# Substitutions in a minibinder against an actinomycete hydrolase

A proline in the middle of a proline-rich loop marked the site on this target, a hydrolase from Actinomycetes, where a helical minibinder of 66 residues was modelled. All structures and binding outcomes here were computational predictions, judged by a model's scoring of the interface rather than by experiment.

Target sequence: MTFPAAVLWDMDGTLVDTEPYWIETEFAMAERHGGSWSTEHALNLVGRALLDSAAYIREHMGIELTPEQIVDELLDGVVERVEREVPWRPGARELLADLGAAGVPCGLVTMSWTRFVDPILALLPRDSFASVVTGDRVERGKPHPDPYLLAAAELGVDPVDCLAIEDSQTGATSAVAAGCVVLCVPHHVPVPPGERRVFAETLTGLDAHGLADVVRAASPA

Starting binder: MTEEEKKQALIEELISVLRGMNRNALEYLREAGSKMSVAELRAQVKLFKKVGERYAKLLEKFDGPR

Predicted structure:
């Protein structure tokens, strides 16, 4: 059975449960700069490109930093937190390892920038991802298809033959627009159902063969 | 209950769960939900209820009495 030419992984909320770290950092920023913030605002940012999130934060938190300064401060806060502890989503590392053992190439497709991505990847086997597309490598981030198109191109595969794993509407939209089937694993925010979207509650217990079944279920009868 | 009645009831239950979290998704859910089976909609209701529980825990943690 030919199952996906590659598996393309989102990072935040999918590989790692880092949204609480982003939220903590955002609240600390509001307090430091005299702004206001809420969890509902923070959760509206799940899956967005970092400069887009920074523009939203500048407007709604009401602070006088530039979007670029906001990004730098956000990265400082989340890097500090993951250097203390990386909060792996259950089943993610096991599935990633099983895909490697099965010879299925994996790519990472994240709107997080290299500075935050690198300390997380350092804890994985060196060959875990054959392509790493970070938010600072693309001009147009999610929900545009470009990050997933770039990852598929680097892996030498057609995106229509790829399975993406995503926890967010923004990321799922990006992957579907690139032509991928998407396994949605929502965690802190809803991901609406839609074409080429298949859902799982958890990655626990999934392996390469289980993902072949996911793609088959998402195909038109 | 007819299949269509079951489907509409499940769509309304999903809308109720989403309204507690994100009102902007409601239009999208009505369109997508109309194309799903009853079995798929039941699975979505269960999943979104769990997501809603985690959403509420984040609100309590960060927006609570601090």
């Amino acid at each position: 059975m030919t199952f996906p030419a590659a598996v393309l992984w989102d990072m935040d909320g999918t590989l790692v449960d880092t949204e609480p770290y982003w939220i903590e950092t955002e609240f600390a920023m509001a307090e430091r700069h005299g702004g206001s913030w809420s969890t509902e605002h923070a959760l509206n940012l799940v899956g967005r490109a970092l400069l887009d999130s920074a523009a939203y934060i500048r407007e709604h938190m009401g602070i006088e930093l530039t979007p670029e300064q906001i990004v730098d401060e956000l990265l400082d806060g989340v890097v500090e937190r993951v250097e203390r502890e990386v909060p792996w989503r259950p089943g993610a590392r096991e599935l990633l390892a099983d895909l490697g053992a099965a010879g299925v190439p994996c790519g990472l497709v994240t709107m997080s920038w290299t500075r935050f991505v690198d300390p997380i990847l350092a804890l994985l086997p060196r060959d875990s991802f054959a392509s790493v597309v970070t938010g600072d490598r693309v001009e147009r981030g999610k929900p545009h298809p470009d990050p997933y198109l770039l990852a598929a191109a680097e892996l030498g595969v057609d995106p229509v033959d790829c399975l993406a794993i995503e926890d967010s509407q923004t990321g799922a939209t990006s992957a579907v627009a690139a032509g991928c089937v998407v396994l949605c694993v929502p965690h802190h925010v809803p991901v609406p159902p839609g074409e080429r979207r298949v859902f799982a509650e958890t990655l626990t217990g999934l392996d390469a063969h289980g993902l072949a079944d996911v793609v088959r279920a998402a195909s038109p009868a | 209950m007819t299949e269509e009645e079951k489907k509409q009831a499940l769509i309304e239950e999903l809308i109720s769960v989403l309204r507690g979290m994100n009102r902007n998704a409601l239009e999208y859910l009505r369109e997508a939900g109309s194309k799903m089976s009853v079995a798929e909609l039941r699975a979505q209701v269960k999943l979104f209820k769990k997501v809603g529980e985690r959403y509420a825990k984040l609100l309590e943690k960060f927006d609570g009495p601090r």

That proline, target Pro190, initially lay against binder Leu18, Met21, Phe48 and Val51. Each step made one substitution in the baseline, the best binder up to that point.

## Step 1: V51M

Binder Val51, in helix 3, rested against target Pro186, Val189 and Pro190. With methionine there, the design came out far behind in the prediction, and valine stayed. The variant could not be placed reliably on the target, possibly because the longer side chain lacked room.

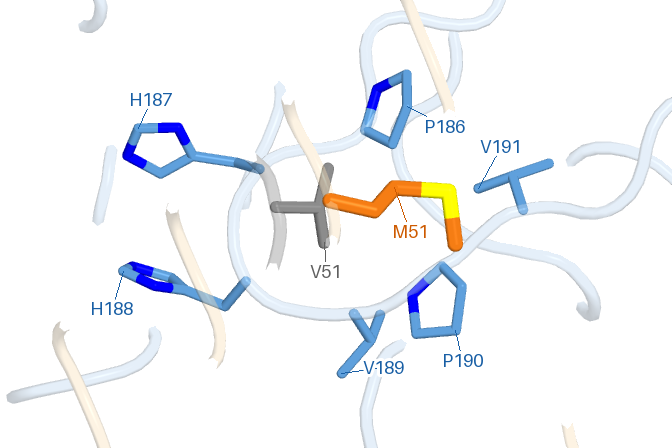
V51M overlaid on the earlier pose, with the old side chain gray, the new one orange and target residues Pro186 to Val191 blue. The close-ups each come from a single predicted structure, whose polar contacts are dashed; the text counts only contacts that most of the models share.

## Step 2: R23F

Arg23, in a binder loop, had no consistent partner on the target. The phenylalanine variant was predicted to bind far better and became the baseline. Its ring lay against target Pro190 and Pro192, and the favorable stacking of aromatic rings on prolines probably explained the gain. Binder Tyr28 also gained a hydrogen bond to the backbone of target Pro193, while binder Leu29 and Gln44 lost contact with that proline, and Val51 with Pro190.

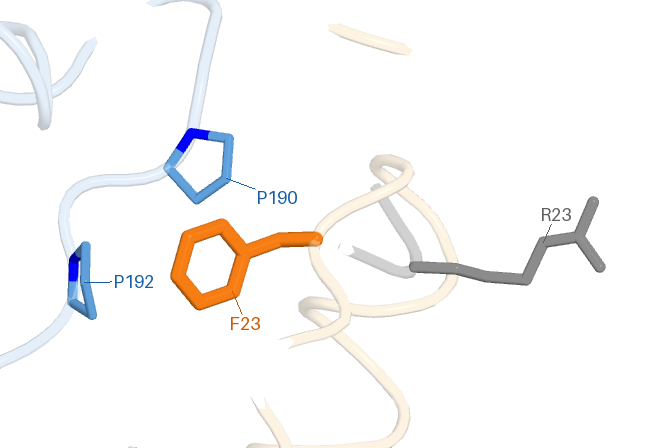
R23F beside target Pro190 and Pro192.

## Step 3: K50D

Lys50, in binder helix 3, lay against target Glu201 and formed a salt bridge with it. Aspartate came out about level by the score and was not adopted. It put a negative charge near the glutamate at no evident cost, suggesting that the salt bridge contributed little.

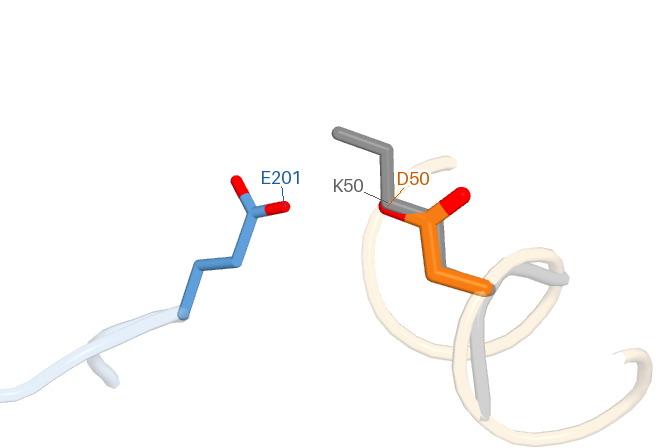
K50D beside target Glu201.

## Step 4: L58K

Binder Leu58, also in helix 3, contacted target Leu43 and His188. The lysine variant was far inferior by the score and was discarded. No dependable binding arrangement emerged, perhaps reflecting the cost of burying a charge where a nonpolar side chain had fitted.

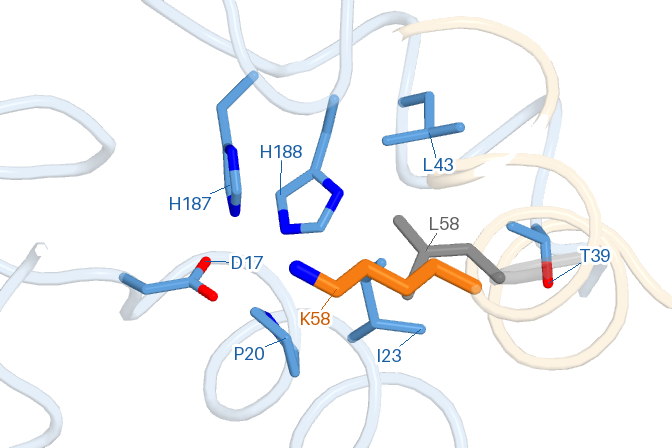
L58K overlaid on the earlier pose, among target residues including Ile23, Leu43 and His188.

## Step 5: Y28E

Tyr28, in binder helix 2, touched target Pro192 and hydrogen-bonded to the Pro193 backbone. Glutamate came out ahead in the prediction and was carried forward. Glu28 made no persistent contact with the target, although binder Leu29 regained its contact with Pro193. The contacts did not clearly explain the improvement.

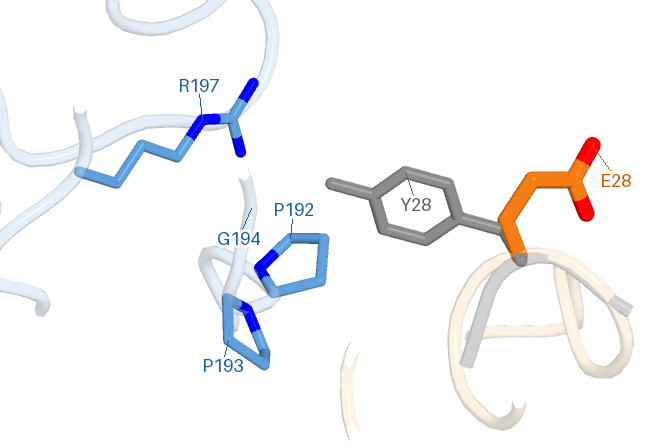
Y28E near target Pro192, Pro193, Gly194 and Arg197.

## Step 6: M21G

Met21, in binder helix 1, lay against target Pro190. The glycine variant was predicted to bind worse, so methionine remained. Gly21 only grazed the proline, although binder Val51 renewed its contact there. Removing the side chain probably sacrificed nonpolar contact and may have loosened the helix.

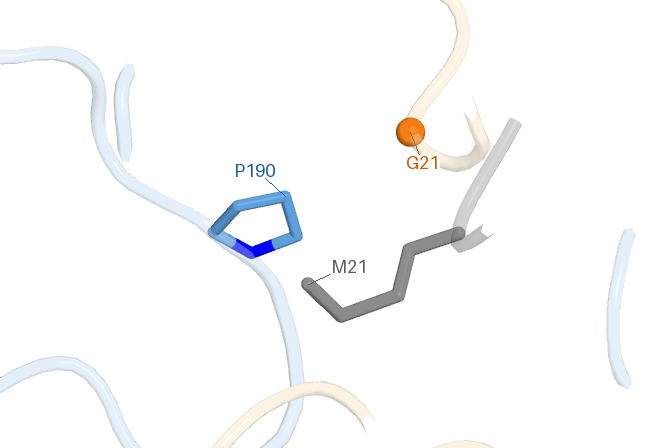
M21G beside target Pro190.

## Step 7: L18F

Binder Leu18, a turn earlier in helix 1, also touched target Pro190. Phenylalanine was superior by the score and joined the baseline. It reached along target Pro190, Val191 and Pro192, so the broader ring likely helped by covering more of this nonpolar loop.

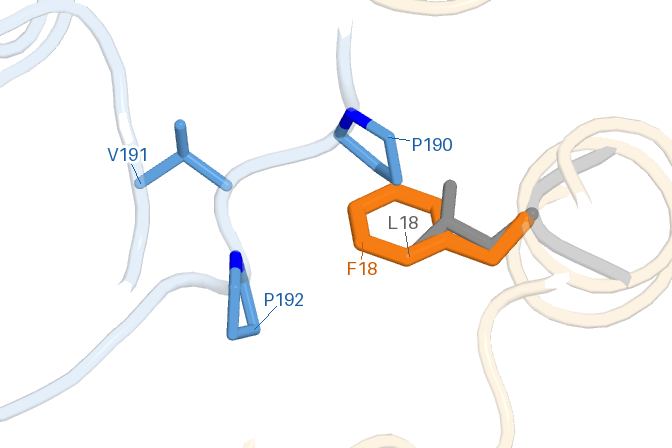
L18F beside target Pro190, Val191 and Pro192.

## Step 8: L59V

Leu59, in binder helix 3, contacted target Thr39. Valine left predicted binding essentially unchanged, and leucine was retained. The shorter side chain still reached Thr39, suggesting some latitude in size here.

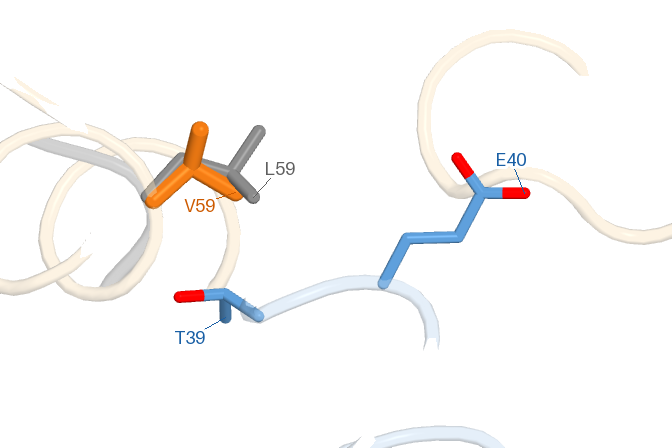
L59V near target Thr39 and Glu40.

## Step 9: V51M

In the current baseline, binder Val51 sat against target Pro186, His188 and Val189. Methionine came out behind in the prediction and was again set aside. This time it was placed against target His187 through Pro190, and binder Leu58 gained contact with target Thr39. However, binder Arg54 lost a hydrogen bond to target His187, and binder Lys61 its salt bridge to target Glu24. The extra length may have displaced helix 3.

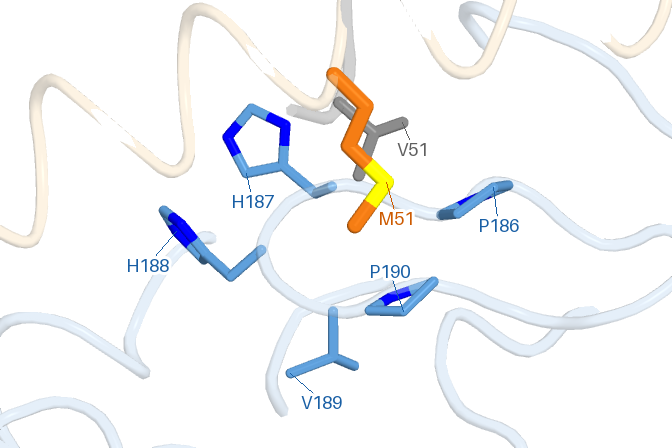
V51M beside target residues Pro186 to Pro190.

## Step 10: M21Y

Binder Met21, still against target Pro190, was exchanged for tyrosine. The variant was predicted to bind far worse and was dropped. Tyr21 kept the proline contact, and binder Asn22 gained a hydrogen bond to target Glu40, but binder Phe23 lost contact with Pro190 and the Lys61 salt bridge disappeared. The rigid ring plausibly crowded its neighbors.

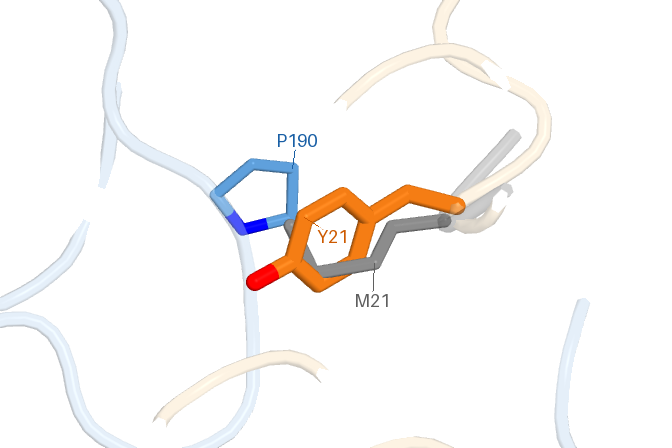
M21Y beside target Pro190.

## Step 11: F18V

Binder Phe18 spanned target Pro190, Val191 and Pro192. Valine was inferior by the score, leaving the baseline intact. It made only marginal contact with Pro190 and was presumably too short to cover the loop as leucine partly did and phenylalanine did more fully.

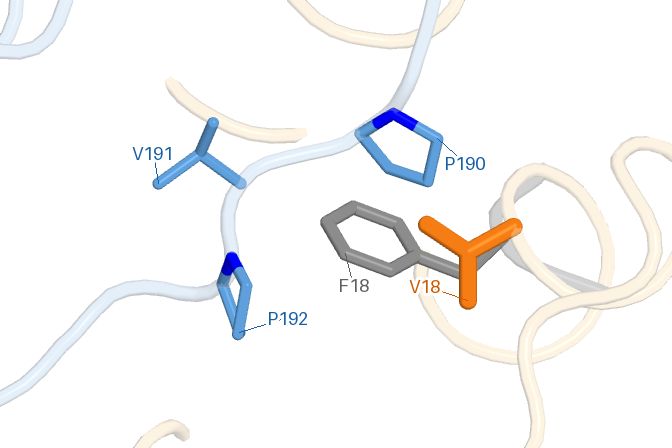
F18V near target Pro190, Val191 and Pro192.

## Step 12: R54H

Arg54, in binder helix 3, leaned on target His187 and hydrogen-bonded to its backbone and side chain. Histidine was roughly tied in the prediction, and arginine stayed. His54 preserved the same interactions, which likely made the two interchangeable.

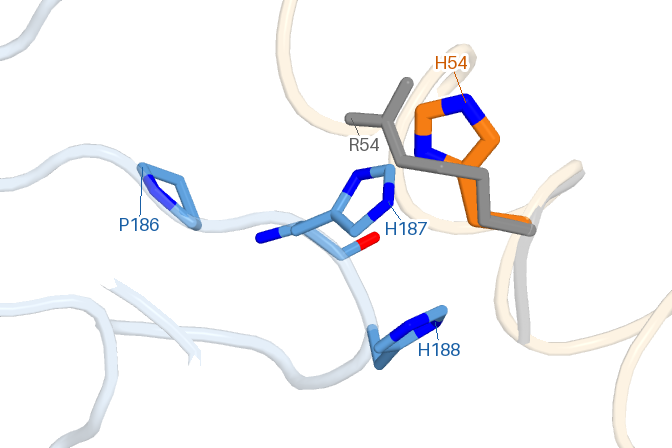
R54H near target Pro186, His187 and His188.

## Step 13: M21N

Asparagine replaced binder Met21 at its contact with target Pro190. The design came out far behind in the prediction and was not kept. Asn21 still touched the proline, but a polar amide probably suited that surface poorly. Together with glycine and tyrosine, it pointed to a need for a flexible, nonpolar side chain.

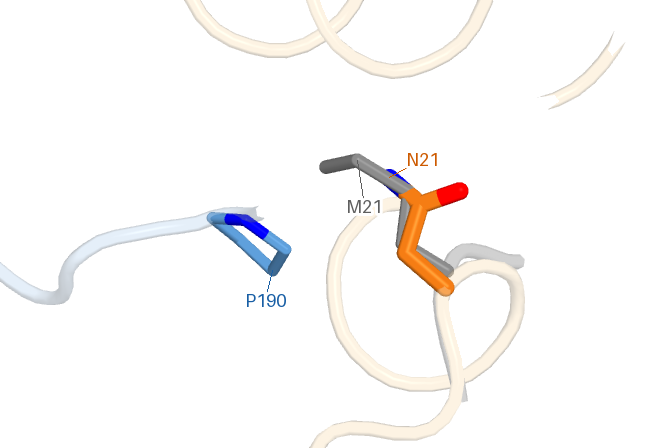
M21N beside target Pro190.

## Step 14: F48M

Phe48, in binder helix 3, contacted target Pro186, Pro190, Val191 and Phe199. The methionine variant was predicted to bind about equally well and did not replace the baseline. It kept all but the Val191 contact, so nonpolar bulk seemed to matter more than aromaticity.

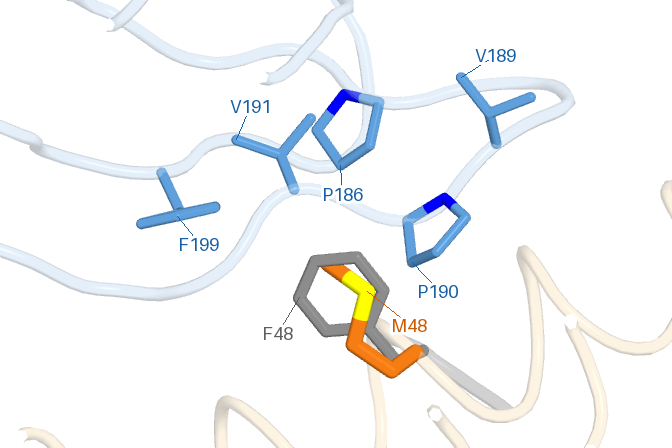
F48M among target Pro186, Val189, Pro190, Val191 and Phe199.

## Step 15: F18K

Lysine replaced binder Phe18, which had covered target Pro190 through Pro192. The result was far inferior by the score, and phenylalanine remained. The model found no trustworthy placement for this variant, consistent with a charged side chain being a poor partner for the nonpolar loop.

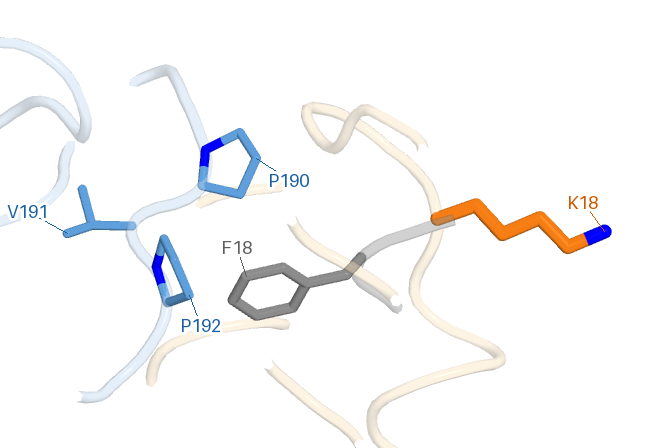
F18K overlaid on the earlier pose, beside target Pro190, Val191 and Pro192.

## Step 16: L29W

Leu29, in binder helix 2, rested on target Pro193. The tryptophan variant was predicted to bind far worse and was rejected. Trp29 reached target Pro192 as well as Pro193, and binder Val51 gained contact with target His187, but binder Phe18 lost target Val191. The bulky indole may have disturbed the fit around the loop.

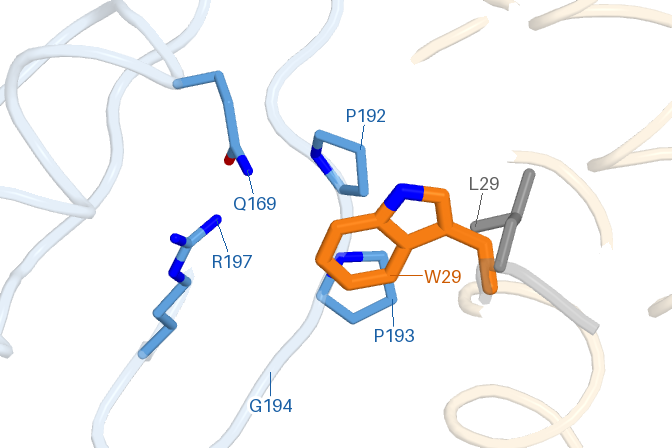
L29W near target Gln169, Pro192, Pro193, Gly194 and Arg197.

## Step 17: A9E

Ala9, in binder helix 1, lay away from the target. Glutamate made no appreciable difference by the score and was not carried forward. It too stayed clear of the target, which probably explained the tolerance, although binder Gln44 lost a contact with target Pro193.

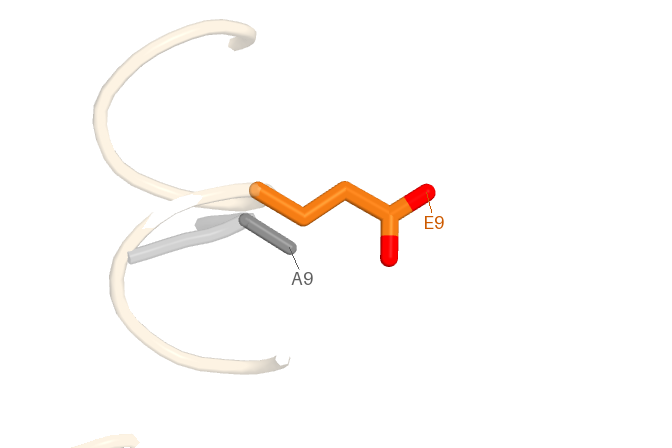
A9E, with no target residue near enough to be drawn.

## Step 18: L29F

Binder Leu29, in contact with target Pro193, was changed to phenylalanine. The variant came out behind in the prediction, so leucine stayed. Phe29 touched Pro193 and binder Phe23 reached target Gln169, but binder Phe18 lost target Val191 and binder Ala32 lost Pro193. Excess bulk was again the likely cause, with a milder penalty than for the larger tryptophan.

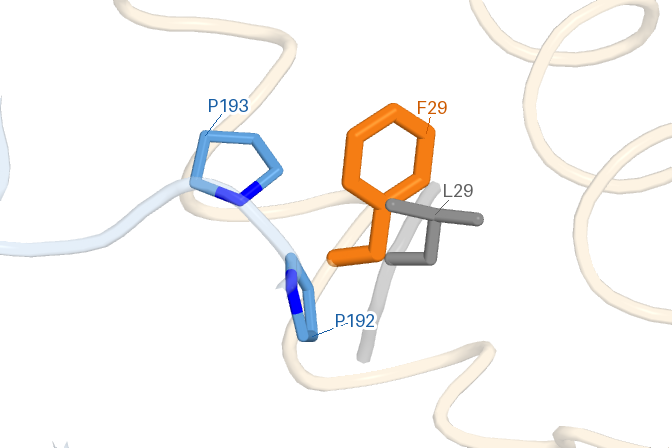
L29F beside target Pro192 and Pro193.

## The final design: L18F/R23F/Y28E

The best design overall was the baseline set in step 7, carrying L18F/R23F/Y28E. It was predicted to bind far better than the starting binder, and its interface was modelled with confidence.

Final binder: MTEEEKKQALIEELISVFRGMNFNALEELREAGSKMSVAELRAQVKLFKKVGERYAKLLEKFDGPR

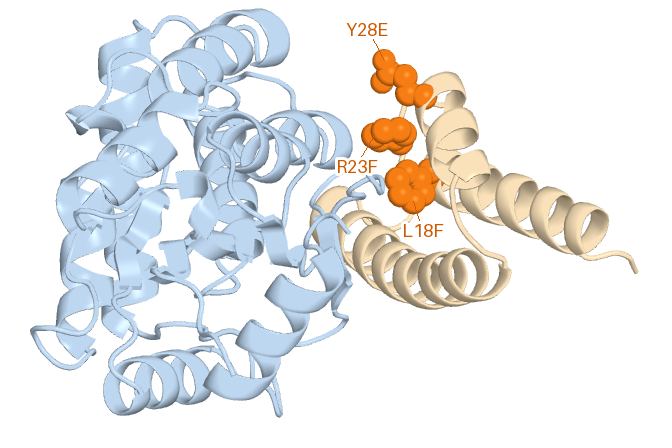
The whole final complex, with the target pale blue, the binder pale orange and the L18F/R23F/Y28E side chains as orange spheres.

## What the target wanted from a binder

The predictions favored well-fitted nonpolar cover for the target loop from Pro190 to Pro193: phenylalanine at binder positions 18 and 23, methionine at 21 and leucine at 29. Glutamate was preferred to tyrosine at 28, for no clear structural reason.

Along binder helix 3, they favored compact valine at 51 and nonpolar leucine at 58. They accepted phenylalanine or methionine at 48, leucine or valine at 59, and arginine or histidine at 54 for hydrogen bonding to target His187. The charge at 50 mattered little. Binder Leu47, Tyr55 and Phe62 added nonpolar contacts, and Lys61 and Asp63 polar ones, but these were never varied.

The predictions argued against lysine at binder positions 18 and 58, a short side chain at 18, glycine, asparagine or tyrosine at 21, aromatic bulk at 29 and extra length at 51. Aromatic rings suited this target's prolines only where there appeared to be room for them.